The target is a MarR family winged helix-turn-helix transcriptional regulator from Eubacteriales.

Target sequence: MEQRESLLLWNLKKVNLELESVINGLLEDLGLTASQGAVLIYVLQNQETAICSAEIHRNFGIARPTVSNLLKKLRQKGYIQFENCPHDDRQKMILATPKGAGVKAALDIRIKSMEQELLRDVTDEEEKKMFECFNKLEQNLRTYKIGRK

Starting binder sequence: SEKKELLKKLKRLEAEFKKAAEKKKGGKKEMLKIIKELLEIAKLFPSETLEGAVKAVKRRKKEIESGAEITKETKKQVYKLLVLIKFYVREMKE

Predicted complex (target, then binder):
Amino acid sequence: MEQRESLLLWNLKKVNLELESVINGLLEDLGLTASQGAVLIYVLQNQETAICSAEIHRNFGIARPTVSNLLKKLRQKGYIQFENCPHDDRQKMILATPKGAGVKAALDIRIKSMEQELLRDVTDEEEKKMFECFNKLEQNLRTYKIGRK
Amino acid sequence: SEKKELLKKLKRLEAEFKKAAEKKKGGKKEMLKIIKELLEIAKLFPSETLEGAVKAVKRRKKEIESGAEITKETKKQVYKLLVLIKFYVREMKE
Repeated sequence: MEQRESLLLWNLKKVNLELESVINGLLEDLGLTASQGAVLIYVLQNQETAICSAEIHRNFGIARPTVSNLLKKLRQKGYIQFENCPHDDRQKMILATPKGAGVKAALDIRIKSMEQELLRDVTDEEEKKMFECFNKLEQNLRTYKIGRK
Repeated sequence: SEKKELLKKLKRLEAEFKKAAEKKKGGKKEMLKIIKELLEIAKLFPSETLEGAVKAVKRRKKEIESGAEITKETKKQVYKLLVLIKFYVREMKE
């Protein structure tokens, strides 16, 4: 085990940036960035709910202008459409098109394969601990934001 | 053609849906009829995307049949299925 003192902040940033770079490469032939692929997968996996941009903002912790840009790119590429619901026009539903649905199997396989490689030599107990720690970190950040109000 | 007939049926169902969804109470018989017709059309398109929307609408159908009022969420789910079916019908060949 290394004895170097380093801030956890930088390690989190480094791992995230490296993972995004790898996933960008995995999705290149589909014309998708890692972030675009993640949003499309989320839409495809959550078909029992009426998804709006606010849910994407909340689920991914991504700023609303960034969510808007990601959704515009996905629409421009034909993967999603926006639809108003009659009698409820405050927010648009985000719907996967047949083109978007058509790439689901490829996305699922590639992301699952990457997950398996990412977790190589990580035990079930270590993975459980990581989820527990991430939940605590997320809660601490949420509390910090409320305290600054 | 089958595509043209389905598009005509979907146009009628959309108009019927808007009328039924307008009511604050009642409209259960009309909504159930619309749901049944949409579910039959959806069988023509065995897609994972439609499968989720079909599940959601089937759940809402059961709720209405058990006496529940039509909620805003039910209206959204039924309309979502209608729109998704239109996407797949428009992809059909003549």

Every structure, and every gain or loss in binding described here, is a computational estimate rather than a measurement.

## Variant 1

Glu48Phe/Arg59Tyr/Tyr79Glu/Phe87Leu is built from the starting design, the first template, and is predicted to be a far weaker binder. It has no reliable modelled placement, so only the original contacts offer clues. Binder Glu48 and Arg59 form salt bridges with target Lys104 and Glu48, respectively, which uncharged rings cannot reproduce. The aromatic rings of binder Tyr79 and Phe87, against target Pro86 and Leu95, also disappear.

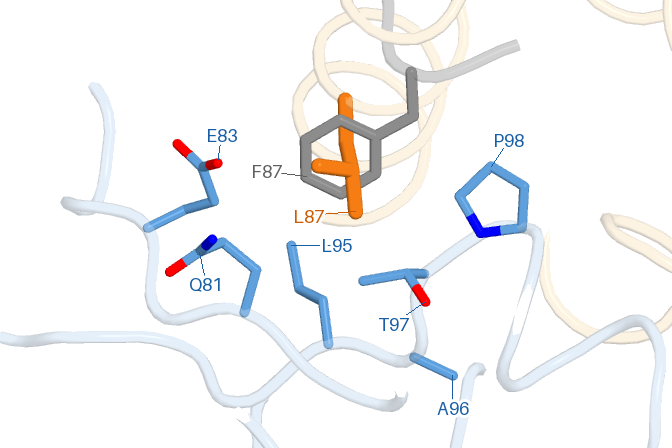
Phe87Leu near target Gln81, Leu95 and Pro98, with the old side chain gray, the new one orange and target residues blue. These views use one predicted model apiece and draw its polar contacts as dashes; the discussion ignores those that don't recur across predictions.

## Variant 2

With Gly52Ser/Ala56Asp/Arg59Ser, the binder is expected to bind much more loosely, and its position becomes uncertain. All three sites face target Glu48. Removing the Arg59 salt bridge while adding a negative charge at 56 plausibly turns attraction into repulsion.

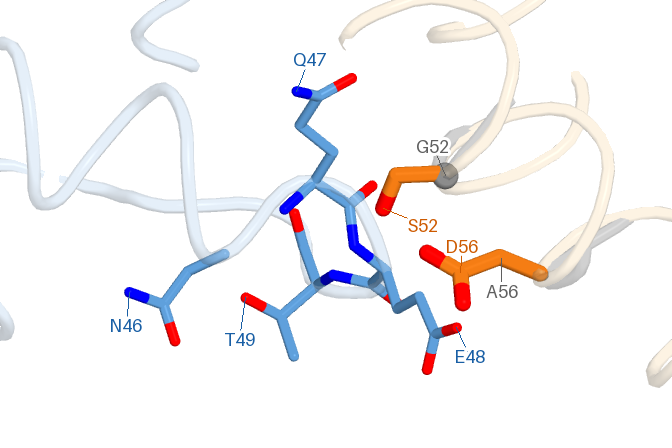
Gly52Ser/Ala56Asp laid onto the template's pose, near target Gln47 and Glu48.

## Variant 3

The predicted effect of Arg59Glu/Lys80Leu/Val83Ile on affinity is strongly detrimental, leaving no dependable model of the complex. Glu59 reverses the charge facing target Glu48. Leucine, lacking an amino group, cannot make the hydrogen bonds that binder Lys80 donates to the backbone of target Gln47 and Thr49.

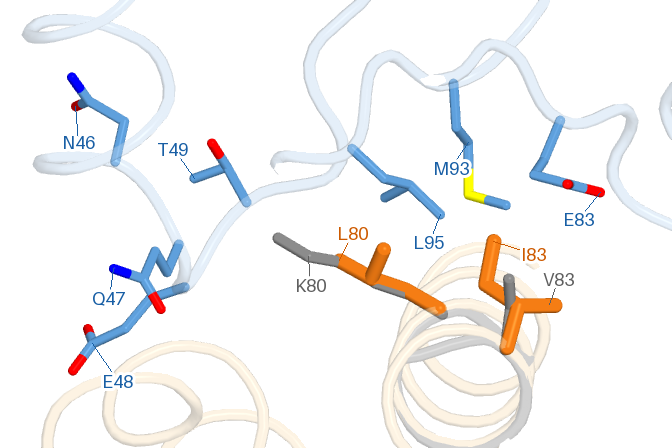
Lys80Leu/Val83Ile laid onto the template's pose, near target Gln47, Thr49 and Leu95.

## Variant 4

Judged against the template, Glu48Gln/Ala53Thr/Lys55Tyr/Gln77Arg confers greatly diminished predicted binding, with no settled orientation. Binder Gln77 originally hydrogen-bonds to the backbone of target Glu48, and Lys55 lies against that same residue. Bulkier side chains may crowd this target loop.

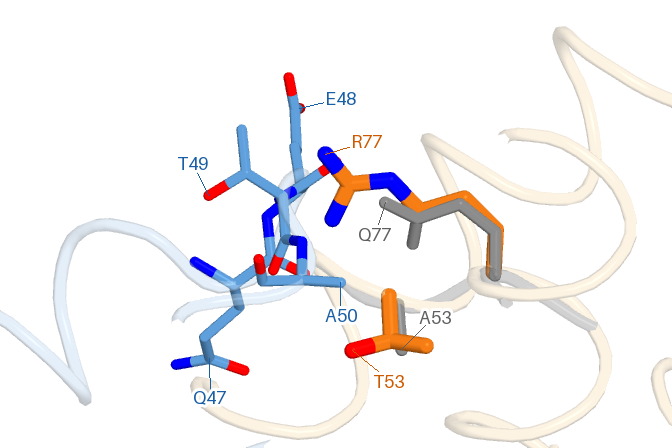
Gln77Arg/Ala53Thr laid onto the template's pose, near target Gln47, Glu48 and Thr49.

## Variant 5

For this binder, Ala53Gly/Ala56Gly/Phe87Leu/Tyr88Phe severely hinders modelled binding, and no trustworthy arrangement emerges. The glycines remove methyl groups beside target Gln47 and Glu48 and may loosen the binder's third helix. Binder residues 87 and 88, both against target Pro98, become smaller too.

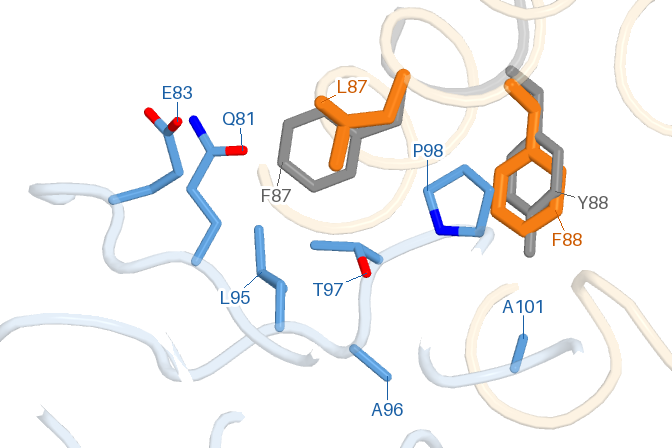
Phe87Leu/Tyr88Phe near target Leu95 and Pro98.

## Variant 6

After Lys18Arg/Glu22Lys/Phe87Tyr, predicted affinity is far lower and the docking is unresolved. Lys18 and Glu22, on the binder's first helix, normally meet target His87, while Phe87 lies on a largely nonpolar patch. A reversed charge or an added hydroxyl could matter, but the cause is unclear.

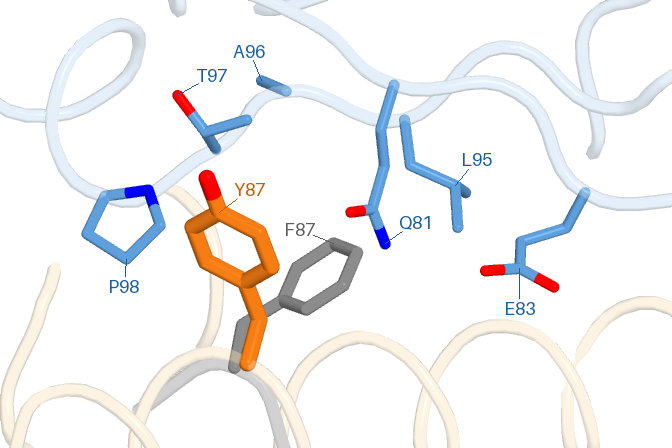
Phe87Tyr near target Gln81, Leu95 and Pro98.

## Variant 7

The Lys55Glu/Glu73Leu/Gln77Met/Lys80Ser variant is computed to be much weaker than the template and cannot be positioned with confidence. Methionine is no hydrogen-bond donor, and serine is probably too short to reach the backbone of target residues 47–49. Binder Glu55 also brings a like charge toward target Glu48.

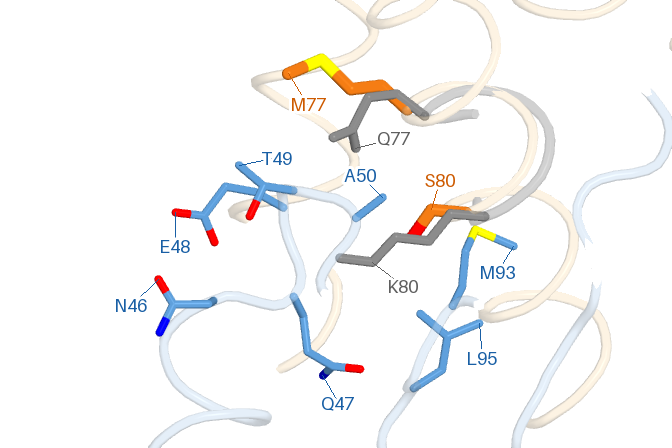
Lys80Ser/Gln77Met near target Gln47, Glu48 and Thr49.

## Variant 8

Once Lys75Glu/Leu84Phe/Tyr88His is introduced, predicted binding is far looser, without a well-defined complex. Binder Leu84 originally grazes target Leu95 and Ala96, where a rigid ring may fit poorly. Histidine offers target Pro98 a smaller, more polar surface than tyrosine does.

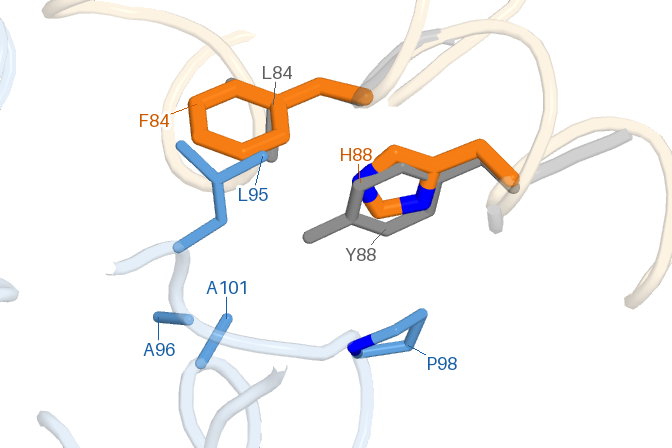
Leu84Phe/Tyr88His laid onto the template's pose, near target Leu95, Ala96 and Pro98.

## Variant 9

The expected effect of Glu22Asp/Ala56Leu/Phe87Tyr is highly detrimental, and the binder's placement is again doubtful. The shorter Asp22 may fall short of target His87, and Leu56 may crowd target Glu48. Tyr87 recurs, but its companions obscure its contribution.

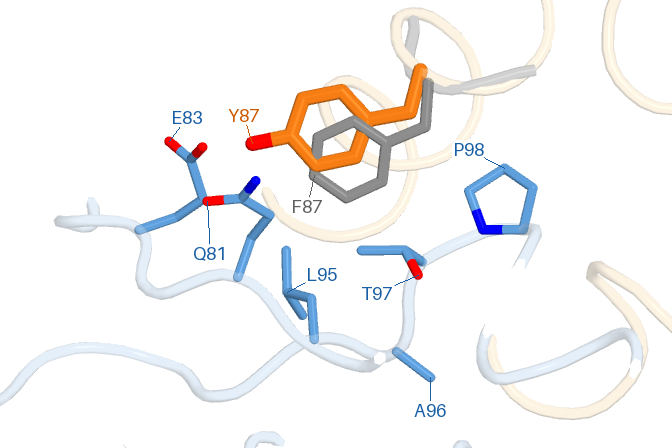
Phe87Tyr laid onto the template's pose, near target Gln81, Leu95 and Pro98.

## Variant 10

Relative to the template, Ala21Tyr/Tyr79Trp/Val83Ile/Glu91Gln gives sharply diminished predicted binding and no credible binding mode. The first three replacements enlarge side chains already touching target His87, Pro86 and Leu95, respectively, so overfilling is a reasonable suspicion.

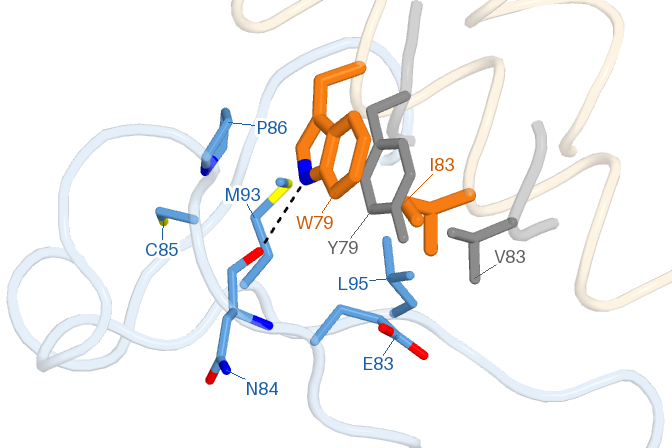
Tyr79Trp/Val83Ile near target Cys85, Pro86, Met93 and Leu95.

## Variant 11

Thr49Tyr/Ala68Lys/Arg90Glu greatly helps predicted binding. Binder Thr49 touches only target Gln47, whereas Tyr49 also reaches Leu44, Ala96 and Ala101 and hydrogen-bonds to the Ala96 backbone. A nonpolar ring with a polar tip suits such a site. Binder Ala53 gains a main-chain hydrogen bond with target Gln47, although the salt bridge to target Lys104 is lost.

Binder residues 68 and 90 make no lasting target contact, so Tyr49 is the likeliest contributor, though it is not tested alone. This variant becomes the template.

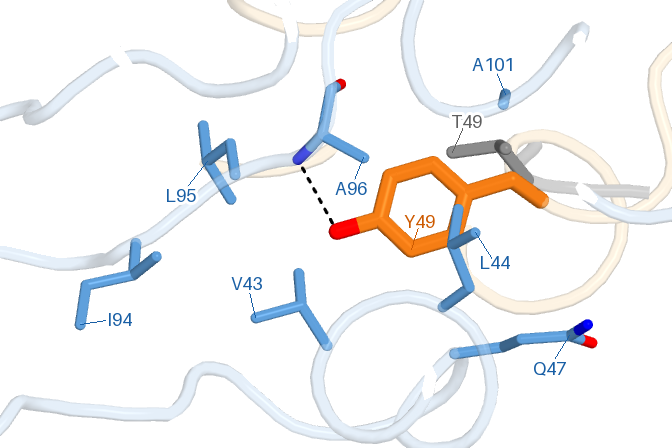
Thr49Tyr near target Leu44, Gln47, Ala96 and Ala101.

## Variant 12

After Glu48Pro/Ala56Ser/Tyr88Leu, predicted affinity is lower than the new template's. Leu88 still meets target Pro98, but Ser56 only brushes target Glu48. Binder Tyr49 shifts from target Leu44 and Gln47 toward Thr97 and Pro98, and the Ala53 hydrogen bond disappears. Proline may distort the helix next to the tyrosine.

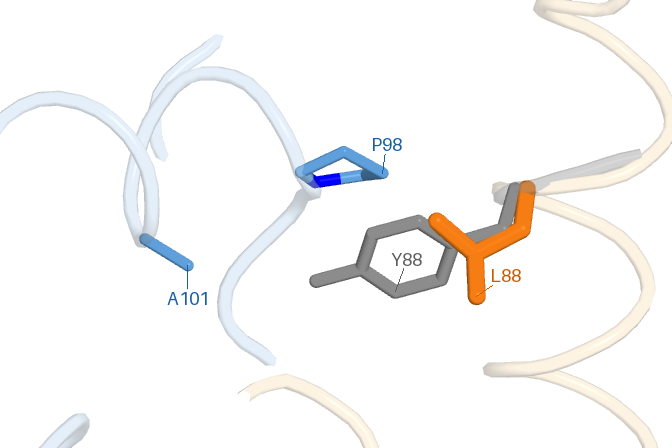
Tyr88Leu near target Pro98 and Ala101.

## Variant 13

The Phe17Tyr/Glu48Lys/Tyr49His/Tyr79His variant is predicted to be far weaker. His49 keeps the hydrogen bond to target Ala96 but loses Leu44 and Gln47, suggesting that ring size matters too. Binder residues 17 and 79 retain their partners, while Phe87 loses target Leu95. New backbone hydrogen bonds from binder residues 48 and 52 to target Gln47 apparently do not compensate.

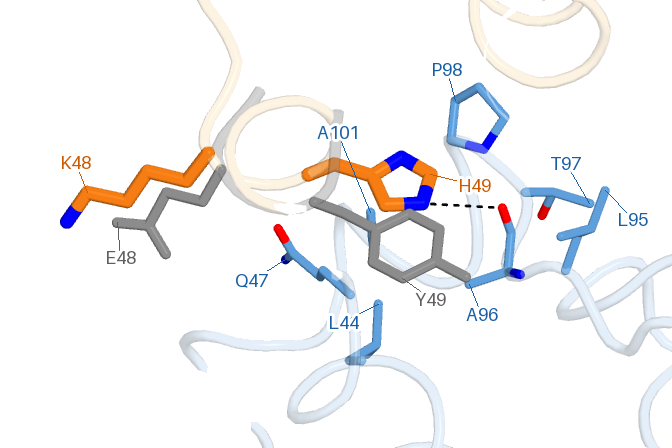
Tyr49His/Glu48Lys near target Leu44, Gln47 and Ala96.

## Variant 14

Carrying Lys18Gln/Tyr49Arg/Lys80Arg/Glu91Lys, the binder is expected to hold the target much more loosely, in no clearly defined position. Arginine at 49 would bring a charge into the nonpolar site formed by target Leu44, Ala96 and Ala101, a possible cause among several.

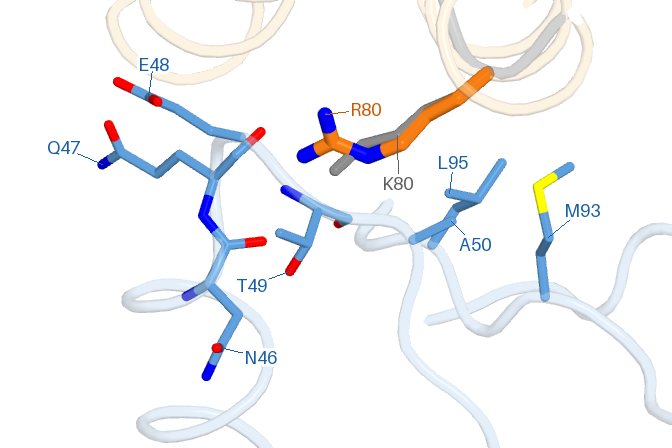
Lys80Arg laid onto the template's pose, near target Gln47, Thr49 and Leu95.

## Variant 15

The computed effect of Tyr49Ile/Ala53His/Lys80Val is detrimental. Ile49 preserves contact with target Leu44 and Ala101 but cannot hydrogen-bond to Ala96. Val80 likewise forfeits its bonds to the target backbone, and binder Lys55 loses a salt bridge to target Glu48. His53 adds contacts along target residues 47–49 and the bridge to target Lys104 returns, perhaps limiting the loss.

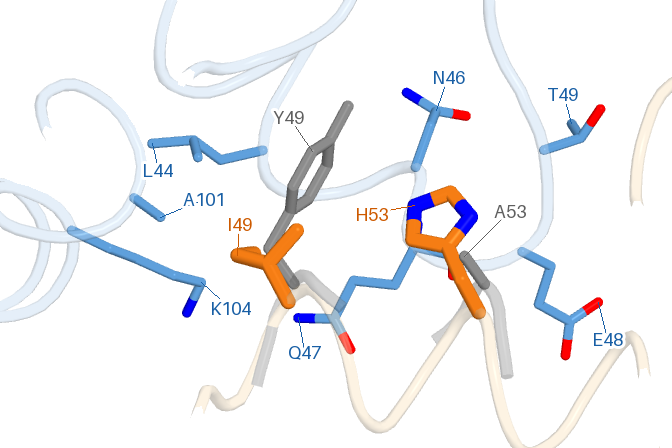
Tyr49Ile/Ala53His near target Leu44, Gln47, Glu48 and Ala101.

## Variant 16

Compared with the template, Lys76Gly/Tyr79Phe/Leu84Ile/Glu91Gln confers much poorer predicted binding. Phe79 and Gln91 keep their contacts, but Gly76 gives up a salt bridge to target Asp89, and Ile84 withdraws from target Leu95. Binder Ala53 and Lys55 also lose polar bonds, suggesting that the disturbance spreads across the interface.

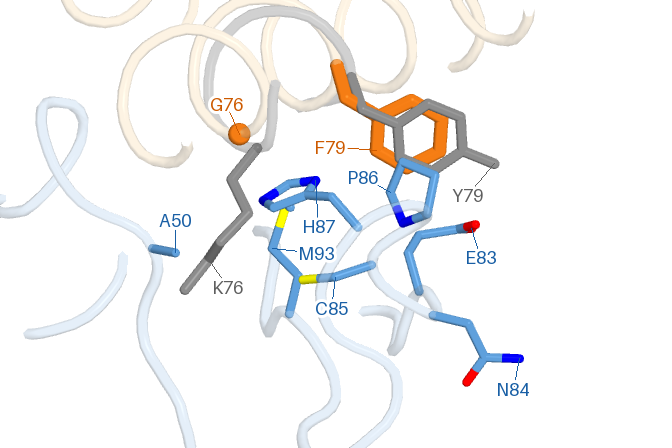
Tyr79Phe/Lys76Gly near target Pro86, His87 and Met93.

## Variant 17

Phe17Met/Tyr49Leu/Lys80Arg/Phe87Tyr markedly hinders predicted binding. Arg80 preserves the hydrogen bonds to the target backbone, and Tyr87 adds one to target Glu83. However, Leu49 merely skims target Gln47, abandoning the rest of the tyrosine's site, and Met17 nearly leaves target Pro86. These losses probably outweigh the gain.

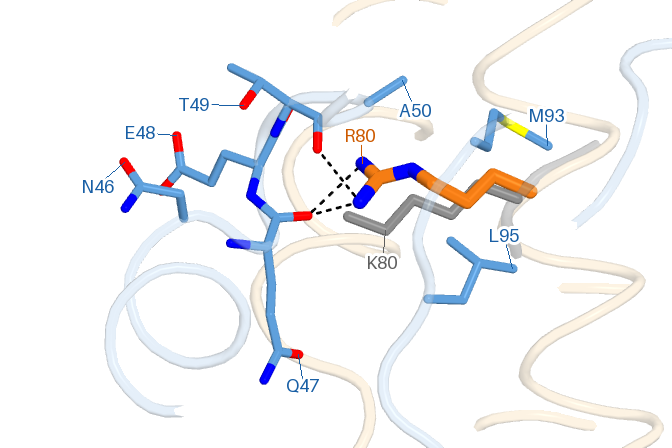
Lys80Arg near target Gln47, Thr49, Met93 and Leu95.

## Variant 18

After Lys8Glu/Glu51Lys/Thr74Ala/Lys86Arg, predicted affinity is higher, and the variant becomes the template. Binder Lys86 has no persistent partner, whereas Arg86 forms a salt bridge with target Glu83, plausibly through its longer reach and broad guanidinium group. The other replacements stay clear of the target, though indirect contributions cannot be excluded.

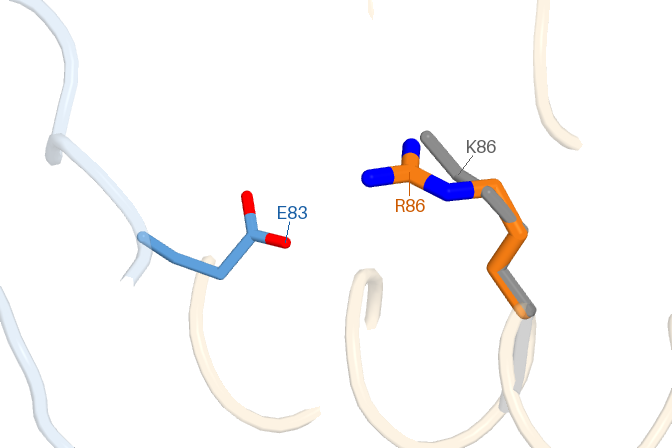
Lys86Arg near target Glu83.

## The final design

The best design overall combines Thr49Tyr/Ala68Lys/Arg90Glu with Lys8Glu/Glu51Lys/Thr74Ala/Lys86Arg. It has a confidently modelled interface and is predicted to bind far better than the starting design.

Final binder sequence: SEKKELLEKLKRLEAEFKKAAEKKKGGKKEMLKIIKELLEIAKLFPSEYLKGAVKAVKRRKKEIESGKEITKEAKKQVYKLLVLIRFYVEEMKE

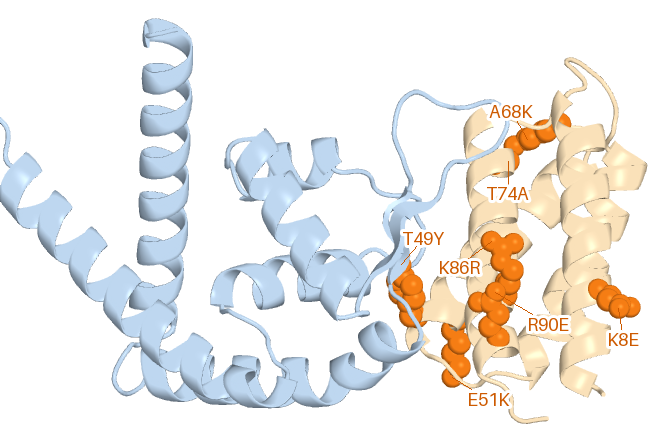
The final complex, with the target pale blue, the binder pale orange and side chains that differ from the start as orange spheres.

## What the target wants

Because replacements always come in groups, preferences at single positions are inferences. The predictions favor tyrosine at binder position 49, where it both covers the site around target Leu44 and Ala101 and hydrogen-bonds to Ala96. Variants with histidine, arginine, isoleucine or leucine there all fare worse.

They also favor hydrogen-bond donors, binder Gln77 and Lys80, toward the backbone of target residues 46–49. Positive side chains suit the target's acidic residues: Lys55 and Arg59 for Glu48, Lys76 for the Asp88–Asp89 loop, and Arg86 for Glu83. Nonpolar contact comes from binder Phe17 and Tyr79 around target Pro86, and from Val83, Leu84, Phe87 and Tyr88 along target Leu95 and Pro98.

The predictions argue against placing acidic groups opposite target Glu48, removing the hydrogen-bond donor at binder position 80, introducing glycine or proline into the contacting helices, and enlarging several side chains that already fit.